Student: One arginine on a target helix meets residues from both antibody chains. The target is Neurocan core from Paramuricea clavata, possibly a single domain of it: MCYIVGNKTSHDYLTWPEAEKKCQRIGNNGHLVSIHSQSQQNFIRSLQRRRESIPMWIGLNDLGTEANYKWTDESTYNYSNWASGQPDNYFRKEDCIHLVVGTGTWNDNNCHENKYSYICKAYNGMCIYAPLFIFKILHII

The starting antibody Fv, numbered sequentially along each chain, is: VH: QVQLQESGPGLVKPSQTLSLTCTVSAYSSTSNIDWNWIRQHPGKGLEWIGYISEFGYTNYNPSLKSRVTISRDTSKNQFSLKLSSVTAADTAVYYCARYDIYYSADSWGQGTTLTVSS VL: DIQMTQSPSSLSASVGDRVTITCRASQNIYYLLAWYQQKPGKVPKPLIYSASNLYSGVPSRFSGSGSGTDFTLTISSLQPEDVATYFCHQDQRSPFTFGAGTKLELK

Structure prediction before any mutation:
């Protein structure tokens, strides 16, 4: 499994749906990242730190049913790391989840009005990308 | 400005492999581009076949997946479609297209007609 | 798979008429819908990207609207050169899919 980390420059920022679309095209079975444990959260946070801890989209959303959070890769929602007081669903239009600036805790926000960097995951180890740093992690079988 | 042109045979016999090439001129590459094949059956709608990304990753329509190979030759600014074991049902106009993450399919080739006939 | 359902499959209208074509996605595609125009014997021509943005060179009588699952293409005043088949398209999620098309004819 490979992780593809978006650039820190604002002209490369995407809305949440654009980011998921890009993740699906960059790598085999690619999606915005899902997070299932504190150890995985710590690793993802370390990737965010390599981008100056900017806000970054992750695959969590409640777009199907309000407050029914799902990962885009269809993996089980079994772990959370919400920022204090989150999710707050401000204006009832905050259906997409990003890593908070500086901390990497989770916040819900508008999927279409905000552009952030992103973290993708993909499989098969064929993660080739010239302007992004790619991190390969040992896949537990 | 980018221009795409399909080339290949106009006629293929059943059970053979269709091989098409798309030549890309006025090329400008970014990480947000992928190269697609789309077909249109006579008097019908459009069917997406698959793509190859600027990174070399491929994705194919599940309905065709076992028969499709898309490849690229970056030294020639070309990408290719191979469709194996063709039947009359594969008779169509075949298009290559550039997809952009934001603009979608923003540049199309002019199409090439493939007929599968004995 | 995201199914794209266009309505109507065909229509006839007079020069100067307002024409409306609809497209429904089976899943939320946000604003990531494109419209294409295809004249007989020609390649599809890009009209609209991201639901409402005109491609360069597209006449201002064309407009698009909608988000989520329900989208509309509008021609404010039909011209003879607008006779074509119109397709909606999503490339948010593989497999990429097109609507079956709407054939527009003059009365």
């Amino acid at each position: 499994m490979c992780y593809i980390v978006g650039n820190k420059t604002s002209h490369d920022y995407l809305t949440w749906p654009e980011a998921e679309k890009k993740c699906q095209r960059i790598g085999n079975n690619g999606h915005l990242v899902s997070i299932h444990s504190q150890s995985q959260q710590n690793f993802i946070r370390s990737l965010q730190r390599r981008r100056e801890s900017i806000p970054m989209w992750i695959g969590l959303n409640d777009l199907g049913t309000e407050a029914n959070y799902k990962w885009t890769d269809e993996s089980t929602y079994n772990y959370s790391n919400w920022a204090s007081g989150q999710p707050d669903n401000y204006f009832r239009k905050e259906d997409c989840i990003h890593l908070v600036v500086g901390t990497g805790t989770w916040n819900d926000n508008n999927c279409h009005e905000n552009k952030y960097s992103y973290i993708c995951k993909a499989y098969n180890g064929m993660c080739i990308y010239a302007p992004l740093f790619i991190f390969k992690i040992l896949h537990i079988i | 400005q980018v221009q795409l042109q399909e080339s290949g045979p106009g006629l293929v016999k059943p059970s053979q492999t269709l091989s098409l090439t798309c030549t890309v001129s006025a090329y400008s590459s970014t990480s947000n581009i992928d190269w697609n094949w789309i077909r249109q059956h006579p008097g019908k709608g459009l069917e997406w076949i698959g793509y190859i990304s600027e990174f070399g990753y491929t994705n194919y329509n599940p309905s065709l997946k076992s028969r499709v190979t898309i490849s690229r030759d970056t030294s020639k600014n070309q990408f290719s479609l191979k469709l194996s074991s063709v039947t009359a049902a594969d008779t169509a106009v075949y298009y290559c297209a550039r997809y952009d993450i934001y603009y979608s399919a923003d540049s199309w080739g002019q199409g090439t007609t493939l007929t599968v006939s004995s | 798979d995201i199914q794209m359902t266009q309505s109507p499959s065909s229509l006839s209208a007079s020069v100067g008429d307002r024409v409306t074509i609809t497209c429904r996605a089976s899943q939320n595609i946000y604003y990531l819908l494109a419209w294409y125009q295809q004249k007989p014997g020609k390649v599809p021509k890009p009209l609209i990207y991201s639901a409402s943005n005109l491609y360069s060179g597209v006449p201002s009588r064309f407009s698009g609207s909608g988000s989520g699952t329900d989208f509309t293409l509008t021609i404010s005043s039909l011209q003879p050169e607008d006779v074509a088949t119109y397709f909606c398209h999503q490339d948010q999620r593989s497999p990429f899919t097109f609507g079956a098309g709407t054939k527009l004819e003059l009365k």

What surrounds that arginine?

Tutor: The target's R25 forms salt bridges with heavy-chain D34 and light-chain D91. Target P17, E18, K21 and K22 precede it in the helix. All structures and outcomes here are computed, not measured.

Student: What comes of heavy-chain Y to F at position 51 and I to P at position 101, with light-chain Q to S at position 92?

Tutor: Predicted affinity decreases sharply, and no reliable complex emerges. In the parent sequence, Y51 hydrogen-bonds to the target's Q24 backbone, while I101 lies against target K21, K22 and R25. Phenylalanine lacks the hydroxyl, and proline may distort CDR-H3. Q92 only grazes the target, but no change can be singled out.

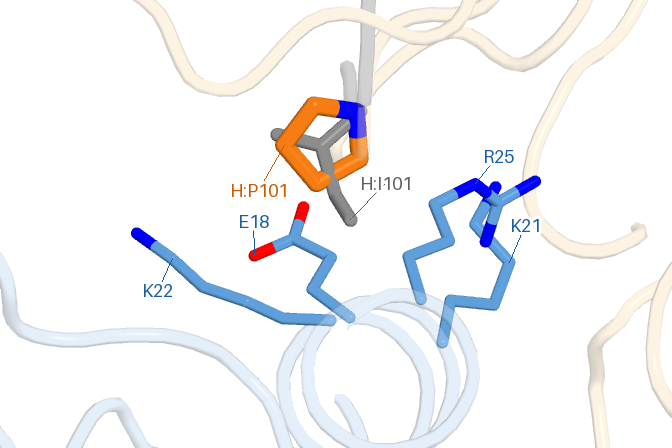
Heavy-chain I to P at position 101 near target E18, K21, K22 and R25, with the old side chain gray, the new orange and the target blue. The close-ups each come from a single predicted structure, whose polar contacts are dashed; the description keeps to bonds found in a majority of the models.

Student: And heavy-chain Y to M at position 57?

Tutor: The predicted effect is negative. Y57 in CDR-H2 rests on target I26, G27 and M126, whereas the methionine variant has no dependable placement. A flat ring probably covers this patch better than a flexible chain.

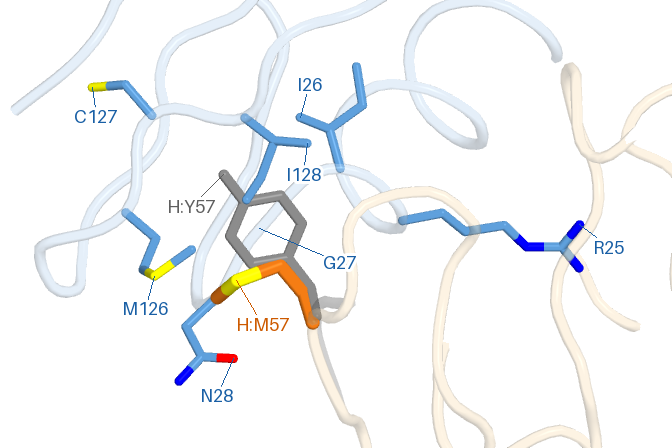
Heavy-chain Y to M at position 57, with target residues including I26, G27 and M126.

Student: How about heavy-chain S to R at position 104, with light-chain F to V at position 96?

Tutor: Predicted affinity falls steeply, leaving no trustworthy structure. S104 brushes target K21, where arginine could bring charge repulsion. F96 leans on target R25, which valine may be too short to reach. Either could matter.

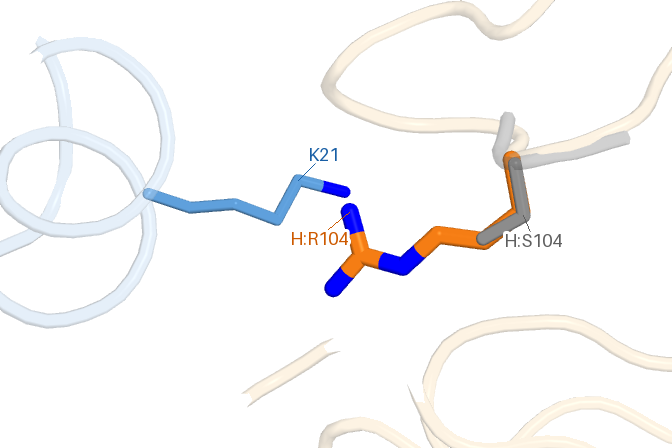
Heavy-chain S to R at position 104 beside target K21.

Student: What about heavy-chain S to E at position 53 and Y to A at position 57, plus light-chain Y to K at position 31?

Tutor: The predicted effect is strongly negative, with no settled binding mode. S53 skims target R25, Y57 covers the I26 patch, and Y31 contacts target H112. Losing the ring at 57 is a plausible cause, given the methionine result, but it isn't isolated here.

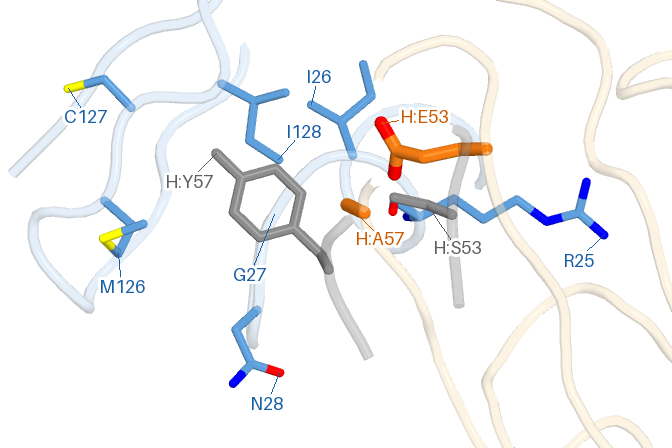
Heavy-chain Y to A at position 57 and S to E at position 53, with target residues including R25, I26 and G27.

Student: Heavy-chain S to K at position 53, alone?

Tutor: Predicted affinity decreases, and the placement becomes uncertain. Serine makes little contact, so lysine may crowd the site or repel target R25. The glutamate variant also fares poorly, albeit with other changes, so charge may not be the whole explanation.

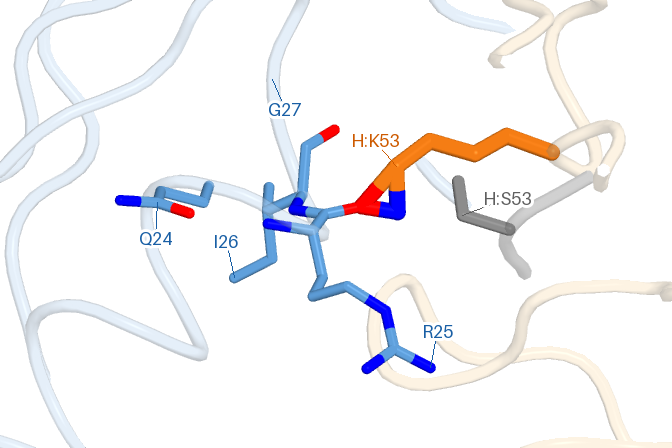
Heavy-chain S to K at position 53 near target Q24, R25, I26 and G27.

Student: What happens with heavy-chain I to L at position 101 and Y to F at position 102?

Tutor: The predicted effect is positive, and this becomes the parent sequence. L101 keeps the backbone hydrogen bond to target K21 and the contacts with K21 and K22, trading R25 for L14. F102 stays against target E18 and also reaches L14. That shared hydrophobic contact may outweigh losses elsewhere: heavy-chain S31's hydrogen bond to K22, and light-chain D91's packing with K21 and backbone hydrogen bond to R25.

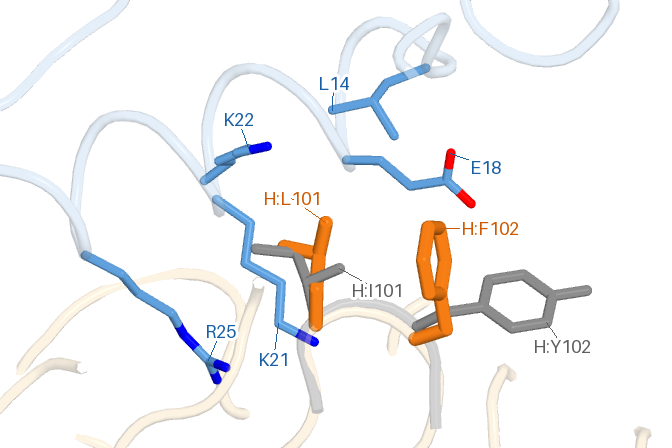
Heavy-chain I to L at position 101 and Y to F at position 102, with target L14, E18, K21, K22 and R25.

Student: And light-chain Y to T at position 31, with S to N at position 94?

Tutor: There is a large decrease in predicted affinity. In the parent sequence, Y31 now hydrogen-bonds to target T15 and E18 and lies against H112; threonine retains only a faint touch of H112. N94 loses serine's marginal contact with target Q24. Lost contacts alone cannot tell us which change is responsible.

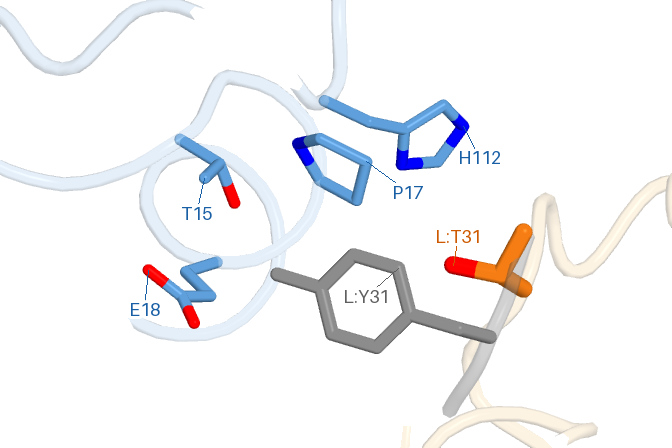
Light-chain Y to T at position 31 near target T15, P17, E18 and H112.

Student: What of heavy-chain S to D at position 31, with light-chain Y to F at position 30 and L to F at position 32?

Tutor: Predicted affinity increases, and all three are carried forward. D31 turns an idle position into a salt bridge with target K22, despite sitting near the like-charged target D12. F30 keeps tyrosine's contacts with target W16, P17 and L63. F32 extends leucine's contact with P17 to E18 and K21. Charge pairing and broader coverage of the helix may both help.

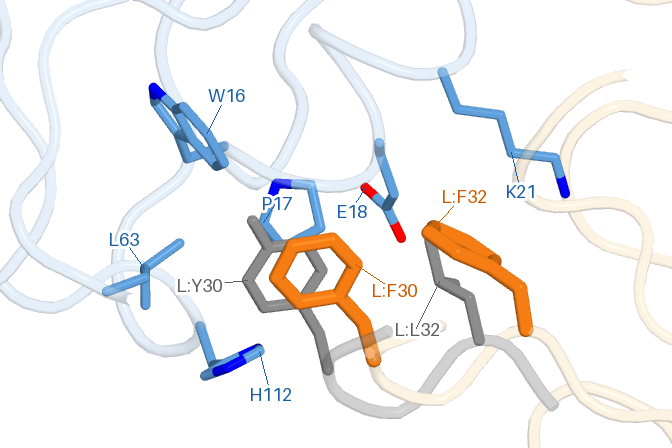
Light-chain Y to F at position 30 and L to F at position 32, with target W16, P17, E18, K21, L63 and H112.

Student: Heavy-chain L to E at position 101?

Tutor: The predicted effect is very negative, and no convincing complex forms. Nearby lysines might seem to invite an acid, but leucine nestles against target L14, K21 and K22. Lysine has a long hydrocarbon stem, so this spot probably needs a nonpolar partner.

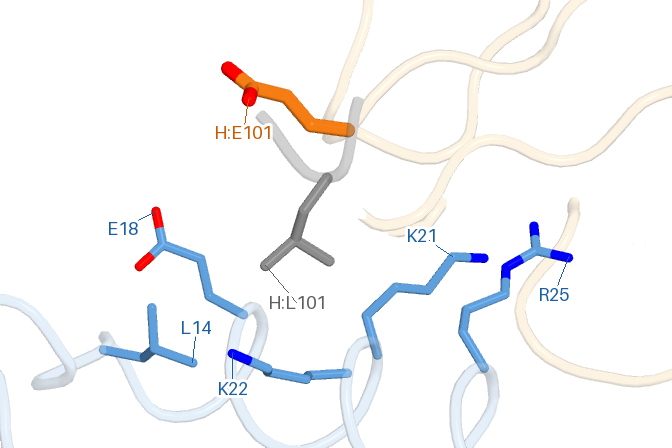
Heavy-chain L to E at position 101 among target L14, E18, K21, K22 and R25.

Student: And heavy-chain D to T at position 34?

Tutor: Predicted affinity increases, so T34 joins the parent sequence. The salt bridge to target R25 disappears and threonine hardly reaches it, but heavy-chain Y51 regains its contact with that arginine. With light-chain D91 already pairing with R25, a second acid may cost more to bury than it returns.

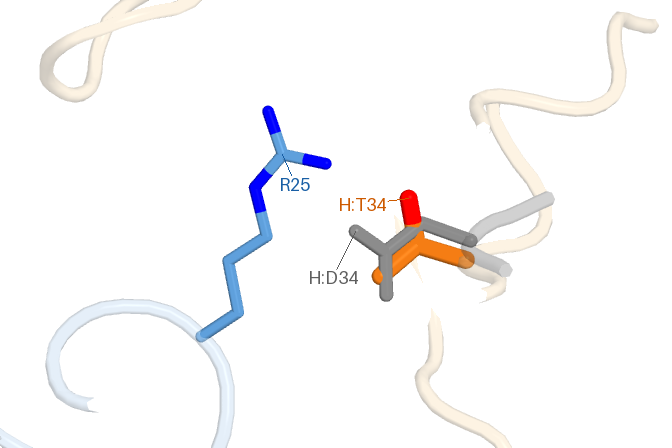
Heavy-chain D to T at position 34 beside target R25.

Student: What about light-chain D to S at position 91?

Tutor: Here predicted affinity decreases greatly. D91 forms salt bridges with target K21 and R25, plus a backbone hydrogen bond to R25; serine offers only a backbone hydrogen bond to K21. The antibody shifts. Heavy-chain D31, N32 and S53 gain hydrogen bonds to R25, but N32 loses K22, Y51 loses R25 and L101 loses L14. This acid appears to anchor the arrangement.

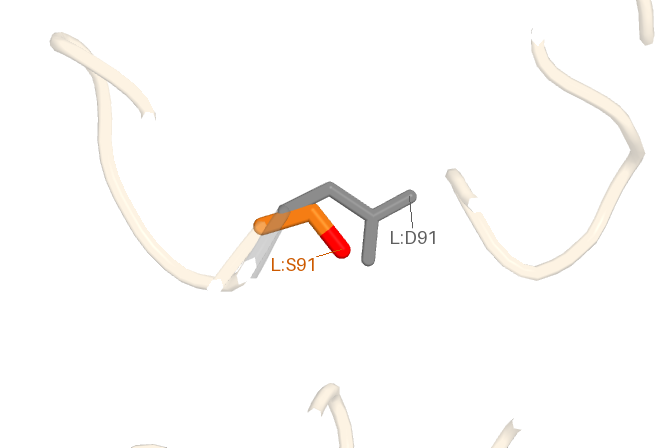
Light-chain D to S at position 91, with the old binder overlaid on the new pose and no target residue close enough to draw.

Student: Heavy-chain L to W at position 101, with light-chain F to Y at position 30?

Tutor: A strongly negative effect is predicted, without a credible structure. F30 sits against target W16, P17 and L63, as tyrosine does in the starting design. Suspicion therefore falls more on tryptophan, which may be too bulky for leucine's place by target L14, K21 and K22.

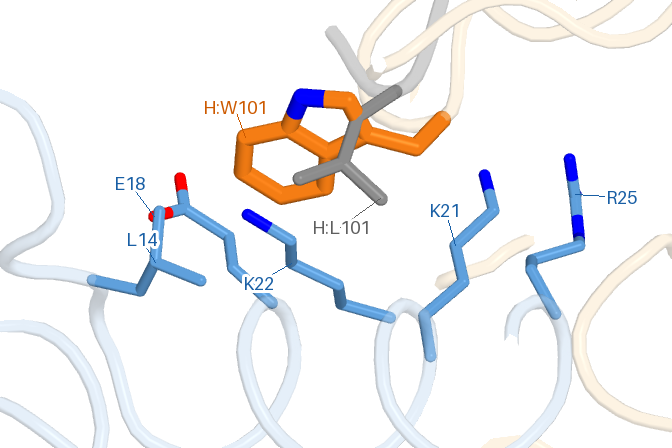
Heavy-chain L to W at position 101 near target L14, E18, K21, K22 and R25.

Student: Light-chain Y to K at position 31, by itself?

Tutor: Predicted affinity is essentially unchanged, and the parent sequence keeps tyrosine. Lysine makes no lasting contact, giving up the hydrogen bonds to target T15 and E18 and the contact with H112. These seem dispensable, so the earlier drop with threonine may reflect N94 or something particular to threonine.

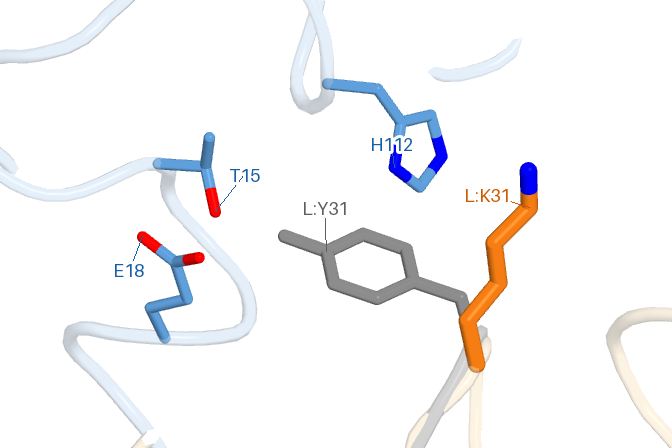
Light-chain Y to K at position 31 near target T15, E18 and H112.

Student: And heavy-chain L to I at position 101, with light-chain F to V at position 96?

Tutor: The predicted effect is heavily negative. Isoleucine keeps target K21 and K22 but loses L14, and valine loses phenylalanine's slight touch of target R25. Both variants containing V96 fare badly, so the ring may support neighbouring loops, though neither tests it alone.

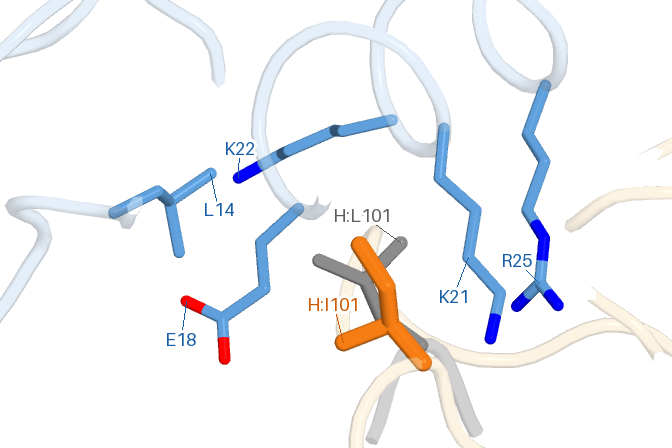
Heavy-chain L to I at position 101 with target L14, E18, K21, K22 and R25.

Student: Which design comes out best overall?

Tutor: The one with heavy-chain D31, T34, L101 and F102 and light-chain F30 and F32. Its modelled interface is confident, and its predicted affinity is far above the start: VH: QVQLQESGPGLVKPSQTLSLTCTVSAYSSTDNITWNWIRQHPGKGLEWIGYISEFGYTNYNPSLKSRVTISRDTSKNQFSLKLSSVTAADTAVYYCARYDLFYSADSWGQGTTLTVSS VL: DIQMTQSPSSLSASVGDRVTITCRASQNIFYFLAWYQQKPGKVPKPLIYSASNLYSGVPSRFSGSGSGTDFTLTISSLQPEDVATYFCHQDQRSPFTFGAGTKLELK

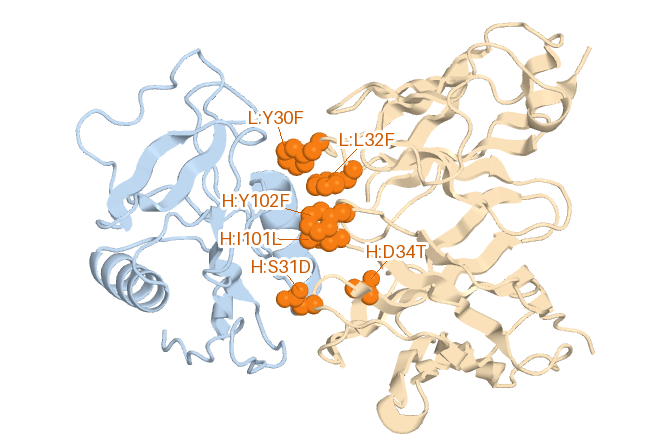
The whole final complex, with the target pale blue, the binder pale orange and side chains that differ from the start as orange spheres.

Student: So what does this target want from a binder?

Tutor: The predictions favor well-placed acids with nonpolar packing around them. Light-chain D91 pairs with target K21 and R25, heavy-chain D31 with K22, and light-chain R93 with E74, while heavy-chain 34 does better as threonine than aspartate. Heavy-chain L101 and F102 cover target L14 and the neighbouring helix. Aromatic rings suit heavy-chain 51 against R25, heavy-chain 57 against I26, and light-chain 30 and 32 around P17.

The predictions argue against removing the acid at light-chain 91, or placing glutamate at heavy-chain 101, methionine at 57 or lysine at 53. Less certainly, because they come with other changes, they disfavor proline or tryptophan at heavy-chain 101 and valine at light-chain 96.